Engineer: The target is a ParB/Sulfiredoxin domain-containing protein from Pseudomonas: MEHGYQIALRPICEVLQSEQVDPVNVTMLRESIIRAGHWLEPIIVERSQGIVMDGNHRFNAALQLGLKRVPCIQLDYTDPRVCVRHWQTGQAFEVARIFTTIARGEIFPYKTTRHAFDPALPVVAIPLEHLYA

The starting binder is a nanobody: QVQLQESGGGLVQAGSSLRLACAATGSLSIFRYMGWYRQAPGKQRGMVAIIARGGSSNYADSVKGRFTISRDNAKNTVYLQMNSLKPEDTATYYCHALEDNPESSDLYGPEYWGQGTQVTVSS

Here is the predicted structure of the unmutated complex.
Amino acid sequence: MEHGYQIALRPICEVLQSEQVDPVNVTMLRESIIRAGHWLEPIIVERSQGIVMDGNHRFNAALQLGLKRVPCIQLDYTDPRVCVRHWQTGQAFEVARIFTTIARGEIFPYKTTRHAFDPALPVVAIPLEHLYA
Amino acid sequence: QVQLQESGGGLVQAGSSLRLACAATGSLSIFRYMGWYRQAPGKQRGMVAIIARGGSSNYADSVKGRFTISRDNAKNTVYLQMNSLKPEDTATYYCHALEDNPESSDLYGPEYWGQGTQVTVSS
């Protein structure tokens, strides 16, 4: 496989935002997506619940665009290709806190977690018209 | 400040090849991804090809199999090899680069655009 990751189109209603977003950056991302005419970077989600690992701003841009599906990479936190750390300190972030926080109906403040992926995440080129249905 | 300089455009007959180059004034390592966009008269600008820092690339359906994006980090240059050119490929081609966002890996950073290079394909 070229990058080792599998891309799936996932209904947007199955994706759960995990961190607060900056609305100015959401607008900037939305305009960049429209300009490309294509979705370029998959949203990375935890496989079982659809909790966003990377792409909370892109998720919000997709909602604003009215998309019905989004290109995702689905990973378990036990996957050696993903690592999560505290945004500010760089120390390991306790994965159980992610699940318990989301289970309570809460999300983290902006800039709480930082996910890293190895190998590097791929780009895709999915026309936006394919994501409205 | 990063500047992007396109070259390699021109007038060619259908079926010909061209190679576009986009030279950056600094290291390509700062870019999350780079790409080529094109705009024909009366149409919106659209993505043609994209290449990520890690080497993953992708293309609009209309050019798959005919165009290849590549980069040479030593020359700070991204290329678009365009084979089997068709009249519908006629457009101004723009180099685009997206820098990493310094505040969040989940965001786009600053965008840079070249001034464009004209590709005209006659029948």

How does it sit?

Analyst: Every structure and outcome here is computed, not measured. Numbering runs sequentially along each chain, with no antibody scheme. In CDR1, Arg32 and Tyr33 meet target Glu41. In CDR2, Ile50, Ser56 and Asn58 lie along target Pro122 to Ala125. In CDR3, Asp106, Leu107 and Tyr108 cover a helical face that includes target Asn25, Leu29 and His57, while Glu103 and Glu111 pair with target Lys111 and Arg35. Each step is compared with the reference, the best design so far.

Engineer: Is Tyr33Phe + Ser56Gly worth synthesizing for tighter binding?

Analyst: Probably not; predicted binding looks unchanged, so the reference stays. Without its hydroxyl, the ring at 33 trades target Leu40 for Val123. Gly56 gives up serine's hydrogen bond to the target's Val123 backbone, apparently at little net cost.

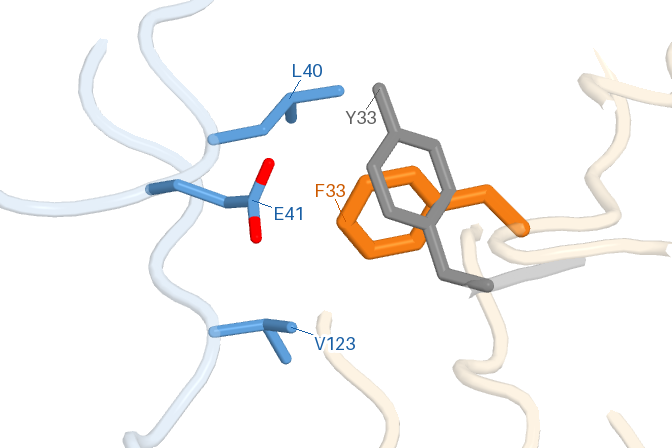
Tyr33Phe beside target Leu40, Glu41 and Val123, with the old side chain gray, the new one orange and target residues blue. The close-ups each come from a single predicted structure, whose polar contacts are dashed; the discussion ignores those that don't recur across predictions.

Engineer: What is your verdict on Ile30Ser + Glu103Gln?

Analyst: A predicted help, and both carry forward. Neutral Gln103 replaces the salt bridge to target Lys111 with a hydrogen bond and packing, and binder Asn58 gains a hydrogen bond to the target's Val123 backbone. CDR1 position 30 has no lasting contact either way, but the credit can't be divided.

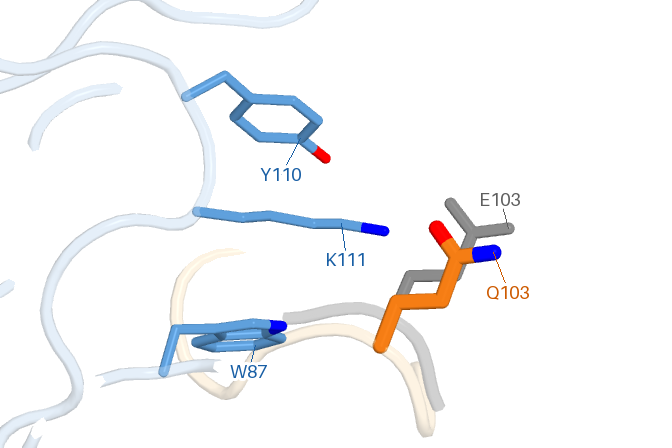
Glu103Gln with target Trp87, Tyr110 and Lys111.

Engineer: What happens to binding with Arg32Glu?

Analyst: It is predicted to fall sharply, and the model finds no reliable placement. Binder Arg32 forms a salt bridge with target Glu41, despite target Arg58 nearby. Reversing the charge probably turns that attraction into repulsion.

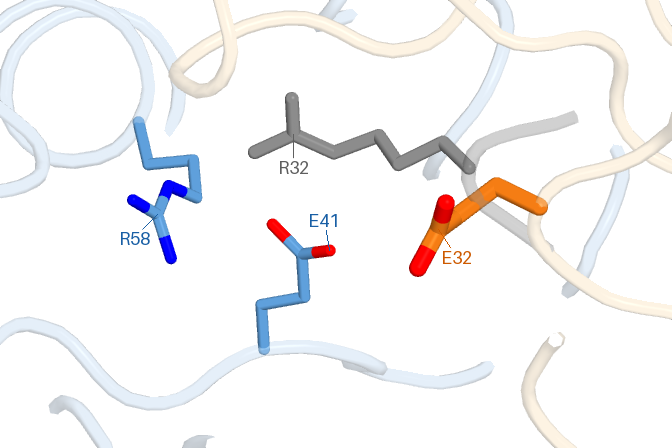
Arg32Glu with target Glu41 and Arg58.

Engineer: Does Ile50Met + Leu107Asn bind better or worse than the reference?

Analyst: Much worse, by prediction. Met50 still rests on target Leu40 and Val123, but the polar Asn107 keeps only target His57, losing Asn25. Framework Met47 also loses its backbone hydrogen bond to target Ala36. Either mutation could be responsible.

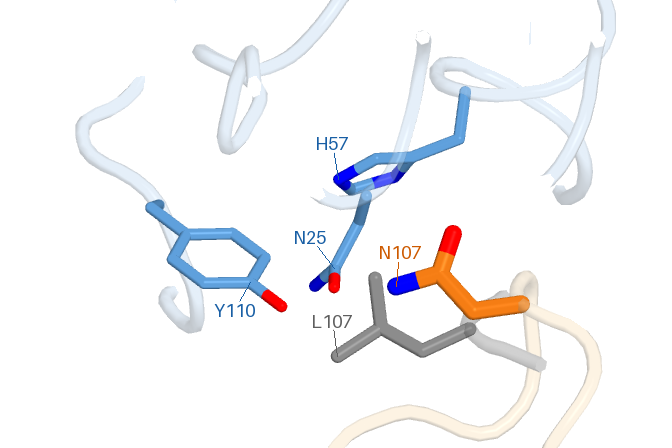
Leu107Asn with target Asn25, His57 and Tyr110.

Engineer: Can I order Ser104Pro + Asp106Glu without losing binding?

Analyst: No, expect a large drop. Asp106 hydrogen-bonds to the target backbone from Gly55 to His57 and forms a salt bridge with target Arg58. The longer glutamate keeps those hydrogen bonds but loses the bridge, suggesting that reach matters as well as charge. Pro104 adds contact with target Tyr110, though it may also constrain CDR3.

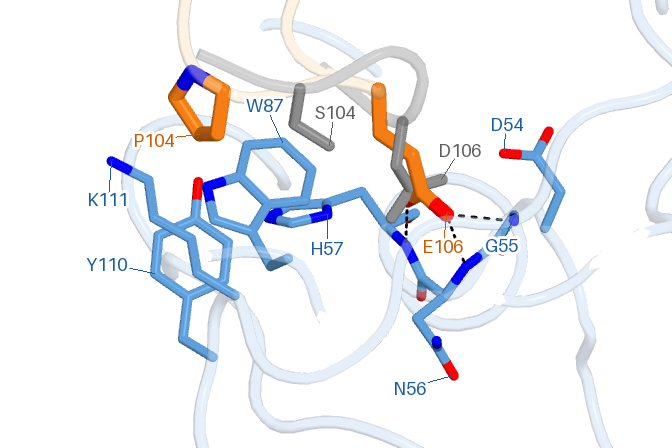
Asp106Glu and Ser104Pro with target Asp54 to His57, Trp87 and Tyr110.

Engineer: Is Asp106Thr + Glu111Arg worth making?

Analyst: No, predicted binding is far worse, with no dependable pose. Threonine removes the charge that pairs with target Arg58, and binder Arg111 puts a positive charge where glutamate pairs with target Arg35. Both plausibly hurt.

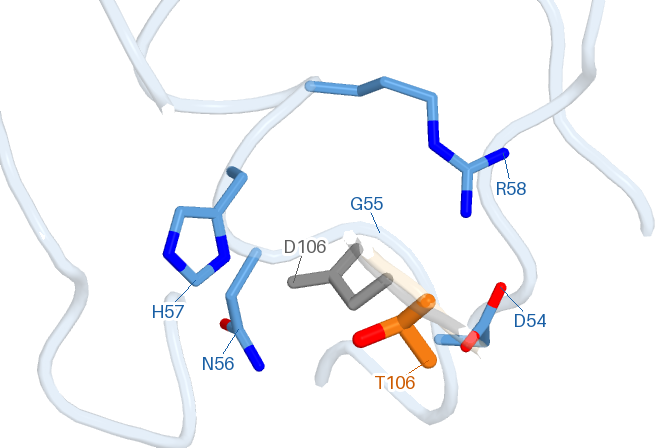
Asp106Thr, laid onto the earlier design's pose, with target Asp54 to Arg58.

Engineer: Is Ile50Ser + Ser56Tyr a help, a hindrance or neither?

Analyst: A major hindrance in the model, which can't settle on an arrangement. Serine probably leaves target Leu40 and Val123 without their hydrophobic partner, while tyrosine may crowd the spot where Ser56 meets target Pro122.

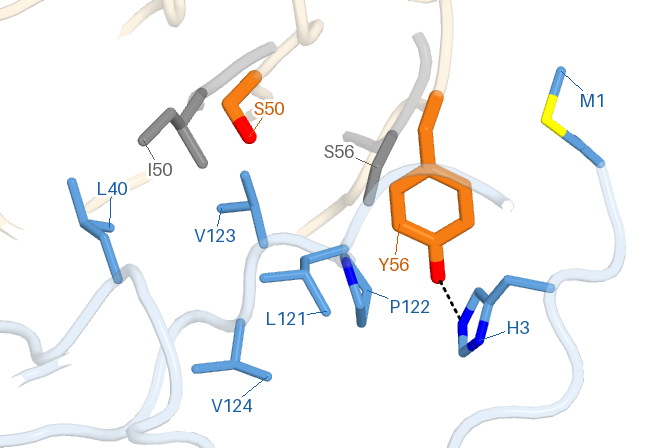
Ser56Tyr and Ile50Ser with target Leu40 and Leu121 to Val124.

Engineer: What does Gly54Ser + Ser104Tyr do to binding?

Analyst: Predicted binding goes up, making this the new reference. Ser104 touches only target Trp87, whereas Tyr104 also lies against target His57, Tyr110 and Lys111 and hydrogen-bonds to Glu19. A large ring with a polar tip suits such a mixed surface. Binder Ser54 only grazes target Ala120 and Leu121, so tyrosine is the likelier contributor, though it isn't isolated.

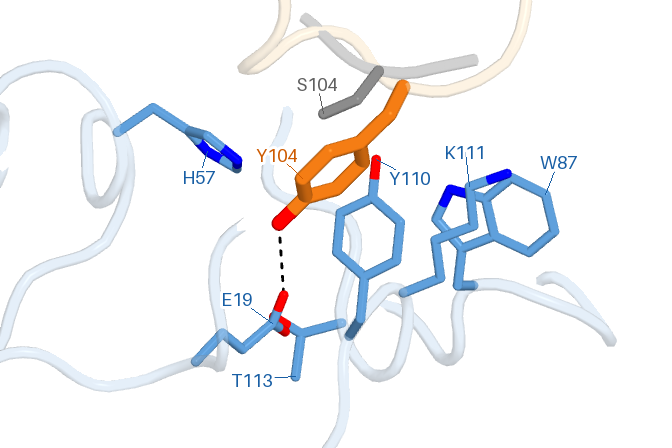
Ser104Tyr with target Glu19, His57, Trp87, Tyr110 and Lys111.

Engineer: I'm considering Ile50Thr + Leu107Val. Better or worse?

Analyst: Far worse, as computed. Val107 keeps leucine's partners, target Asn25 and His57, but Thr50 slips away from target Leu40 and Val123. Binder Ser56 and Tyr104 also lose hydrogen bonds. I suspect the smaller, more polar residue at 50.

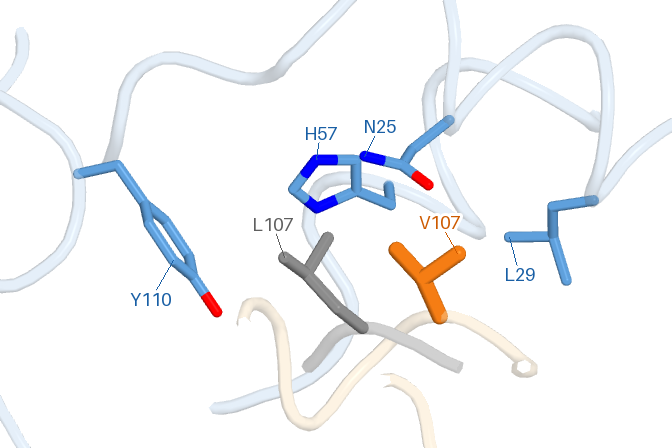
Leu107Val with target Asn25, Leu29, His57 and Tyr110.

Engineer: Could I order Asn58His + Leu107Gly and keep binding?

Analyst: No, a steep loss is predicted. Binder His58 keeps only target Ala125, giving up Val124 and the backbone hydrogen bond to Val123. Gly107, with no side chain, leaves target His57 and scarcely reaches Asn25. Two separate patches thin out at once.

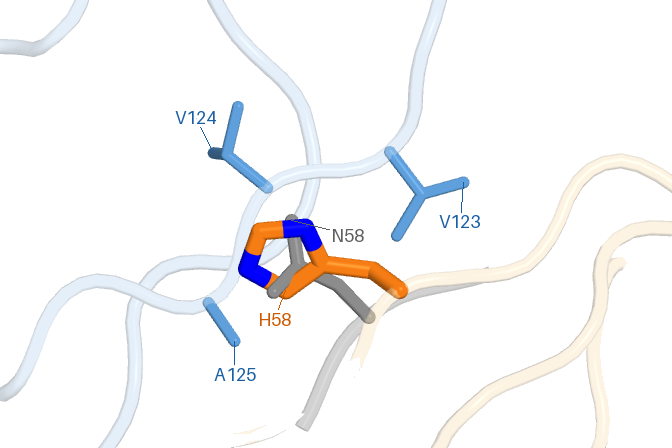
Asn58His with target Val123, Val124 and Ala125.

Engineer: Would Ala52Ile + Tyr104Asp be worth synthesizing?

Analyst: No, it is predicted to bind worse. Ile52 in CDR2 makes fuller contact with target Pro122 and Val123. Asp104 hydrogen-bonds to target Tyr110 but loses Glu19, His57 and Trp87. A short acid probably can't replace the ring, especially near a glutamate.

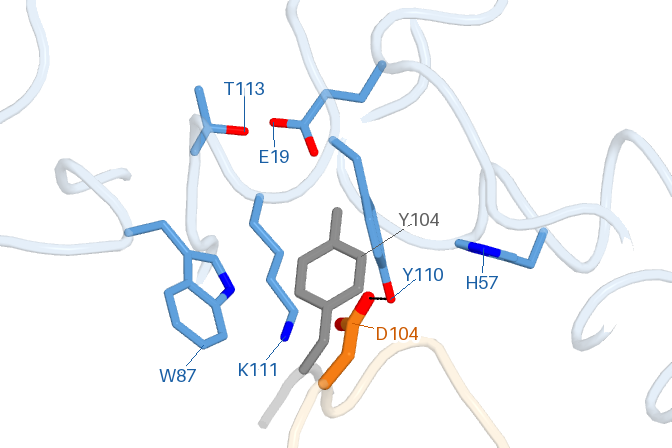
Tyr104Asp with target Glu19, His57, Trp87, Tyr110 and Lys111.

Engineer: And your verdict on Arg32Met + Ser56Arg?

Analyst: A severe predicted hindrance, leaving no trustworthy pose. Methionine can't form the salt bridge to target Glu41, which fits the earlier charge reversal. Arginine at 56 may also be too bulky where serine meets the target's Val123 backbone.

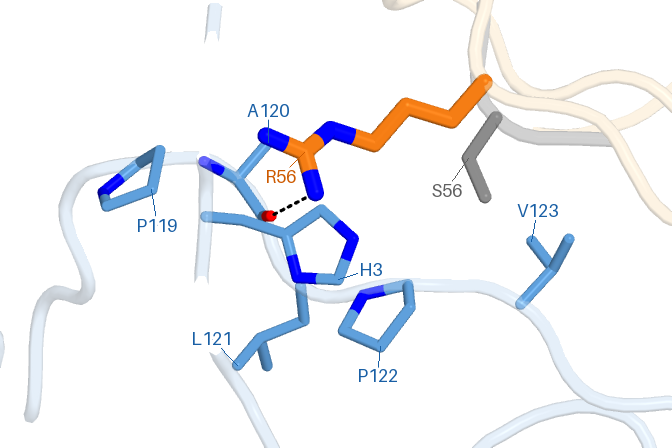
Ser56Arg with target Pro119 to Val123.

Engineer: How does binding respond to Asp106Gln + Gly109Pro?

Analyst: It drops heavily in the prediction, and the placement becomes uncertain. Glutamine is longer than aspartate and lacks the charge for target Arg58. Gly109 has no regular target contact, but proline there could distort CDR3.

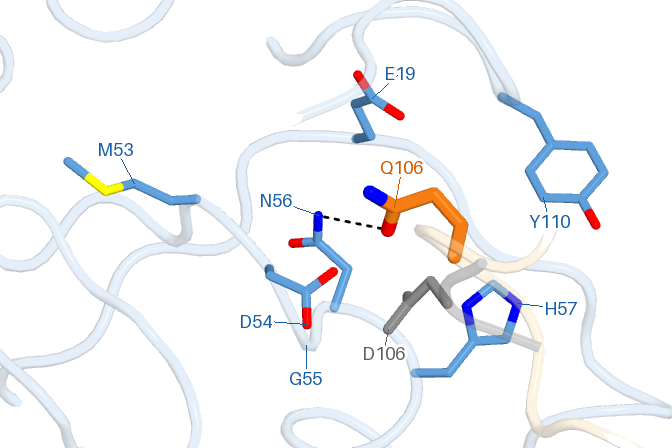
Asp106Gln with target Asp54, Gly55, Asn56 and His57.

Engineer: Does Leu98Arg bind better or worse than the reference?

Analyst: Better, by prediction, and it carries forward. Leu98, at the base of CDR3, makes no lasting contact, while the long, polar arginine reaches target Ser32 with a hydrogen bond. Binder Ser105, Asp106 and Tyr108 gain hydrogen bonds to target Asp54, His57 and Arg58, respectively. Although Tyr104 loses target His57, the loop seems better seated.

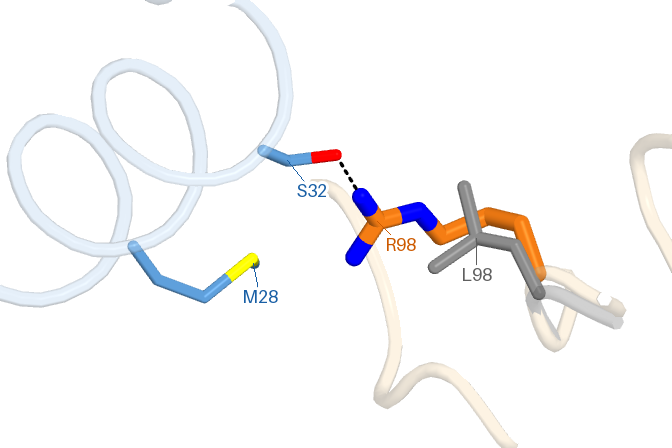
Leu98Arg with target Met28 and Ser32.

Engineer: Can I order Leu107Phe without worrying?

Analyst: Yes, predicted binding holds about steady, though the reference keeps leucine. The ring stays on target Asn25 and exchanges His57 for Asp22, apparently an even trade.

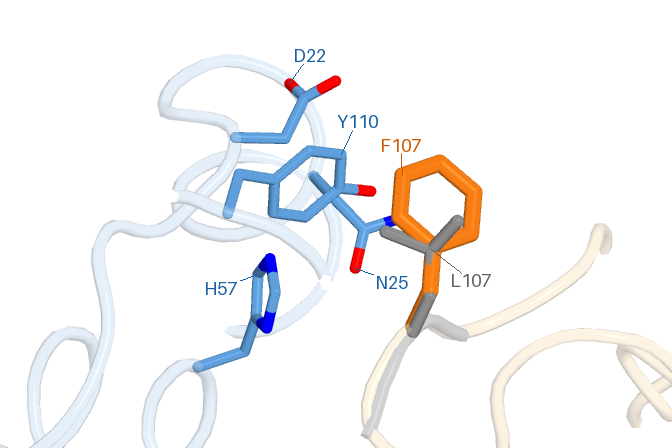
Leu107Phe with target Asp22, Asn25, His57 and Tyr110.

Engineer: Is Ser56Thr + Tyr104Ser worth making for tighter binding?

Analyst: No, the model expects weaker binding. Ser104 retains only target Trp87, losing Glu19, Tyr110 and Lys111, which again argues for tyrosine. Thr56 also loses the hydrogen bond to the target's Val123 backbone, so the cost may be shared.

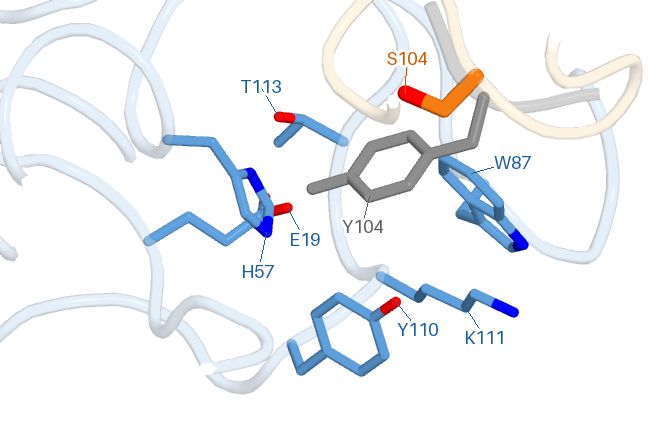
Tyr104Ser with target Glu19, Trp87, Tyr110 and Lys111.

Engineer: Does Leu107Phe + Tyr108Ala help or hinder?

Analyst: It hinders predicted binding. Phe107 alone is about neutral, which points to alanine. Tyr108 lies against target Leu29 and hydrogen-bonds to Glu41 and Arg58, whereas Ala108 only brushes Leu29. Phe107 picks up Leu29 here, evidently without making up the loss.

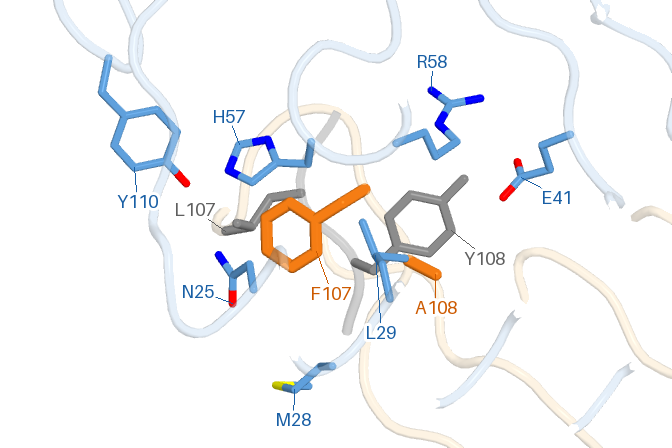
Leu107Phe and Tyr108Ala with target Asn25, Leu29, Glu41, His57 and Arg58.

Engineer: What happens with Leu107Met?

Analyst: Predicted binding stays roughly put, as does the reference. Flexible methionine keeps target Asn25 and His57 and adds Asp22 and Tyr110, while binder Ser105 loses its hydrogen bond to target Asp54. Touching more residues need not bring a gain.

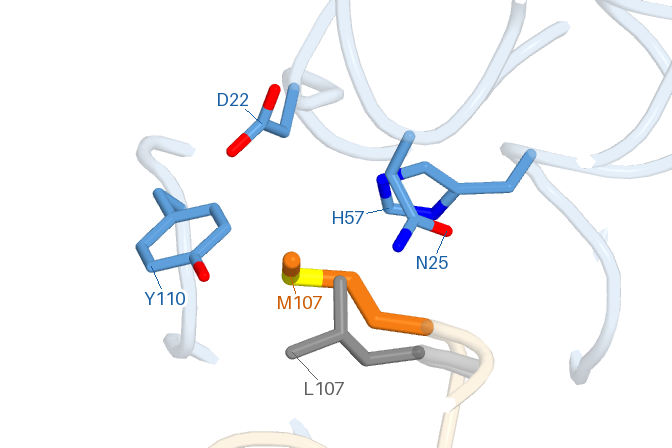
Leu107Met with target Asp22, Asn25, His57 and Tyr110.

Engineer: Which design is best overall?

Analyst: The one carrying Ile30Ser + Gly54Ser + Leu98Arg + Glu103Gln + Ser104Tyr, predicted to bind far better than the start: QVQLQESGGGLVQAGSSLRLACAATGSLSSFRYMGWYRQAPGKQRGMVAIIARSGSSNYADSVKGRFTISRDNAKNTVYLQMNSLKPEDTATYYCHAREDNPQYSDLYGPEYWGQGTQVTVSS

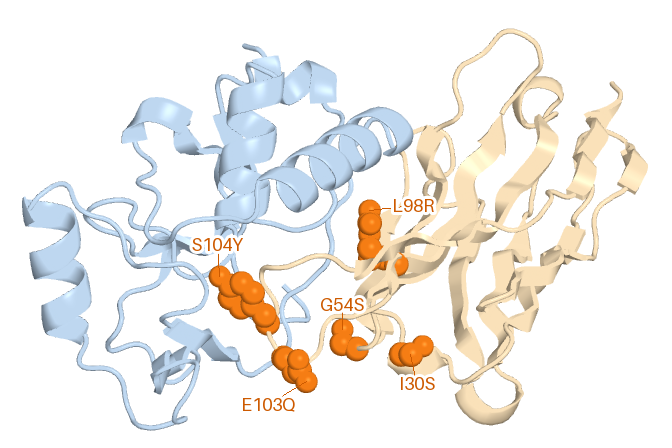
The final complex, with the target pale blue, the binder pale orange and side chains that differ from the start as orange spheres.

Engineer: So what does this target want from a binder?

Analyst: The predictions favor a CDR3 that combines hydrogen bonds with aromatic packing: Arg98 reaching target Ser32, Tyr104 between target Glu19, Trp87 and Tyr110, Asp106 against target Gly55 to Arg58, and Tyr108 spanning target Leu29, Glu41 and Arg58. Binder position 107 accepts leucine, phenylalanine or methionine, so a sizeable hydrophobic side chain seems enough.

They also favor keeping binder Arg32 opposite target Glu41 and binder Glu111 opposite target Arg35, although position 103 needs no charge. In CDR2, they favor Ile50 on target Leu40 and Val123, a small residue at 56, and Asn58 hydrogen-bonding to the target's backbone.

Avoid reversing the charge at binder position 32, replacing Asp106, shrinking either CDR3 tyrosine, or putting small polar residues at 50 or bulky ones at 56. Apart from the charge reversal, these warnings rest on paired mutations and are less certain.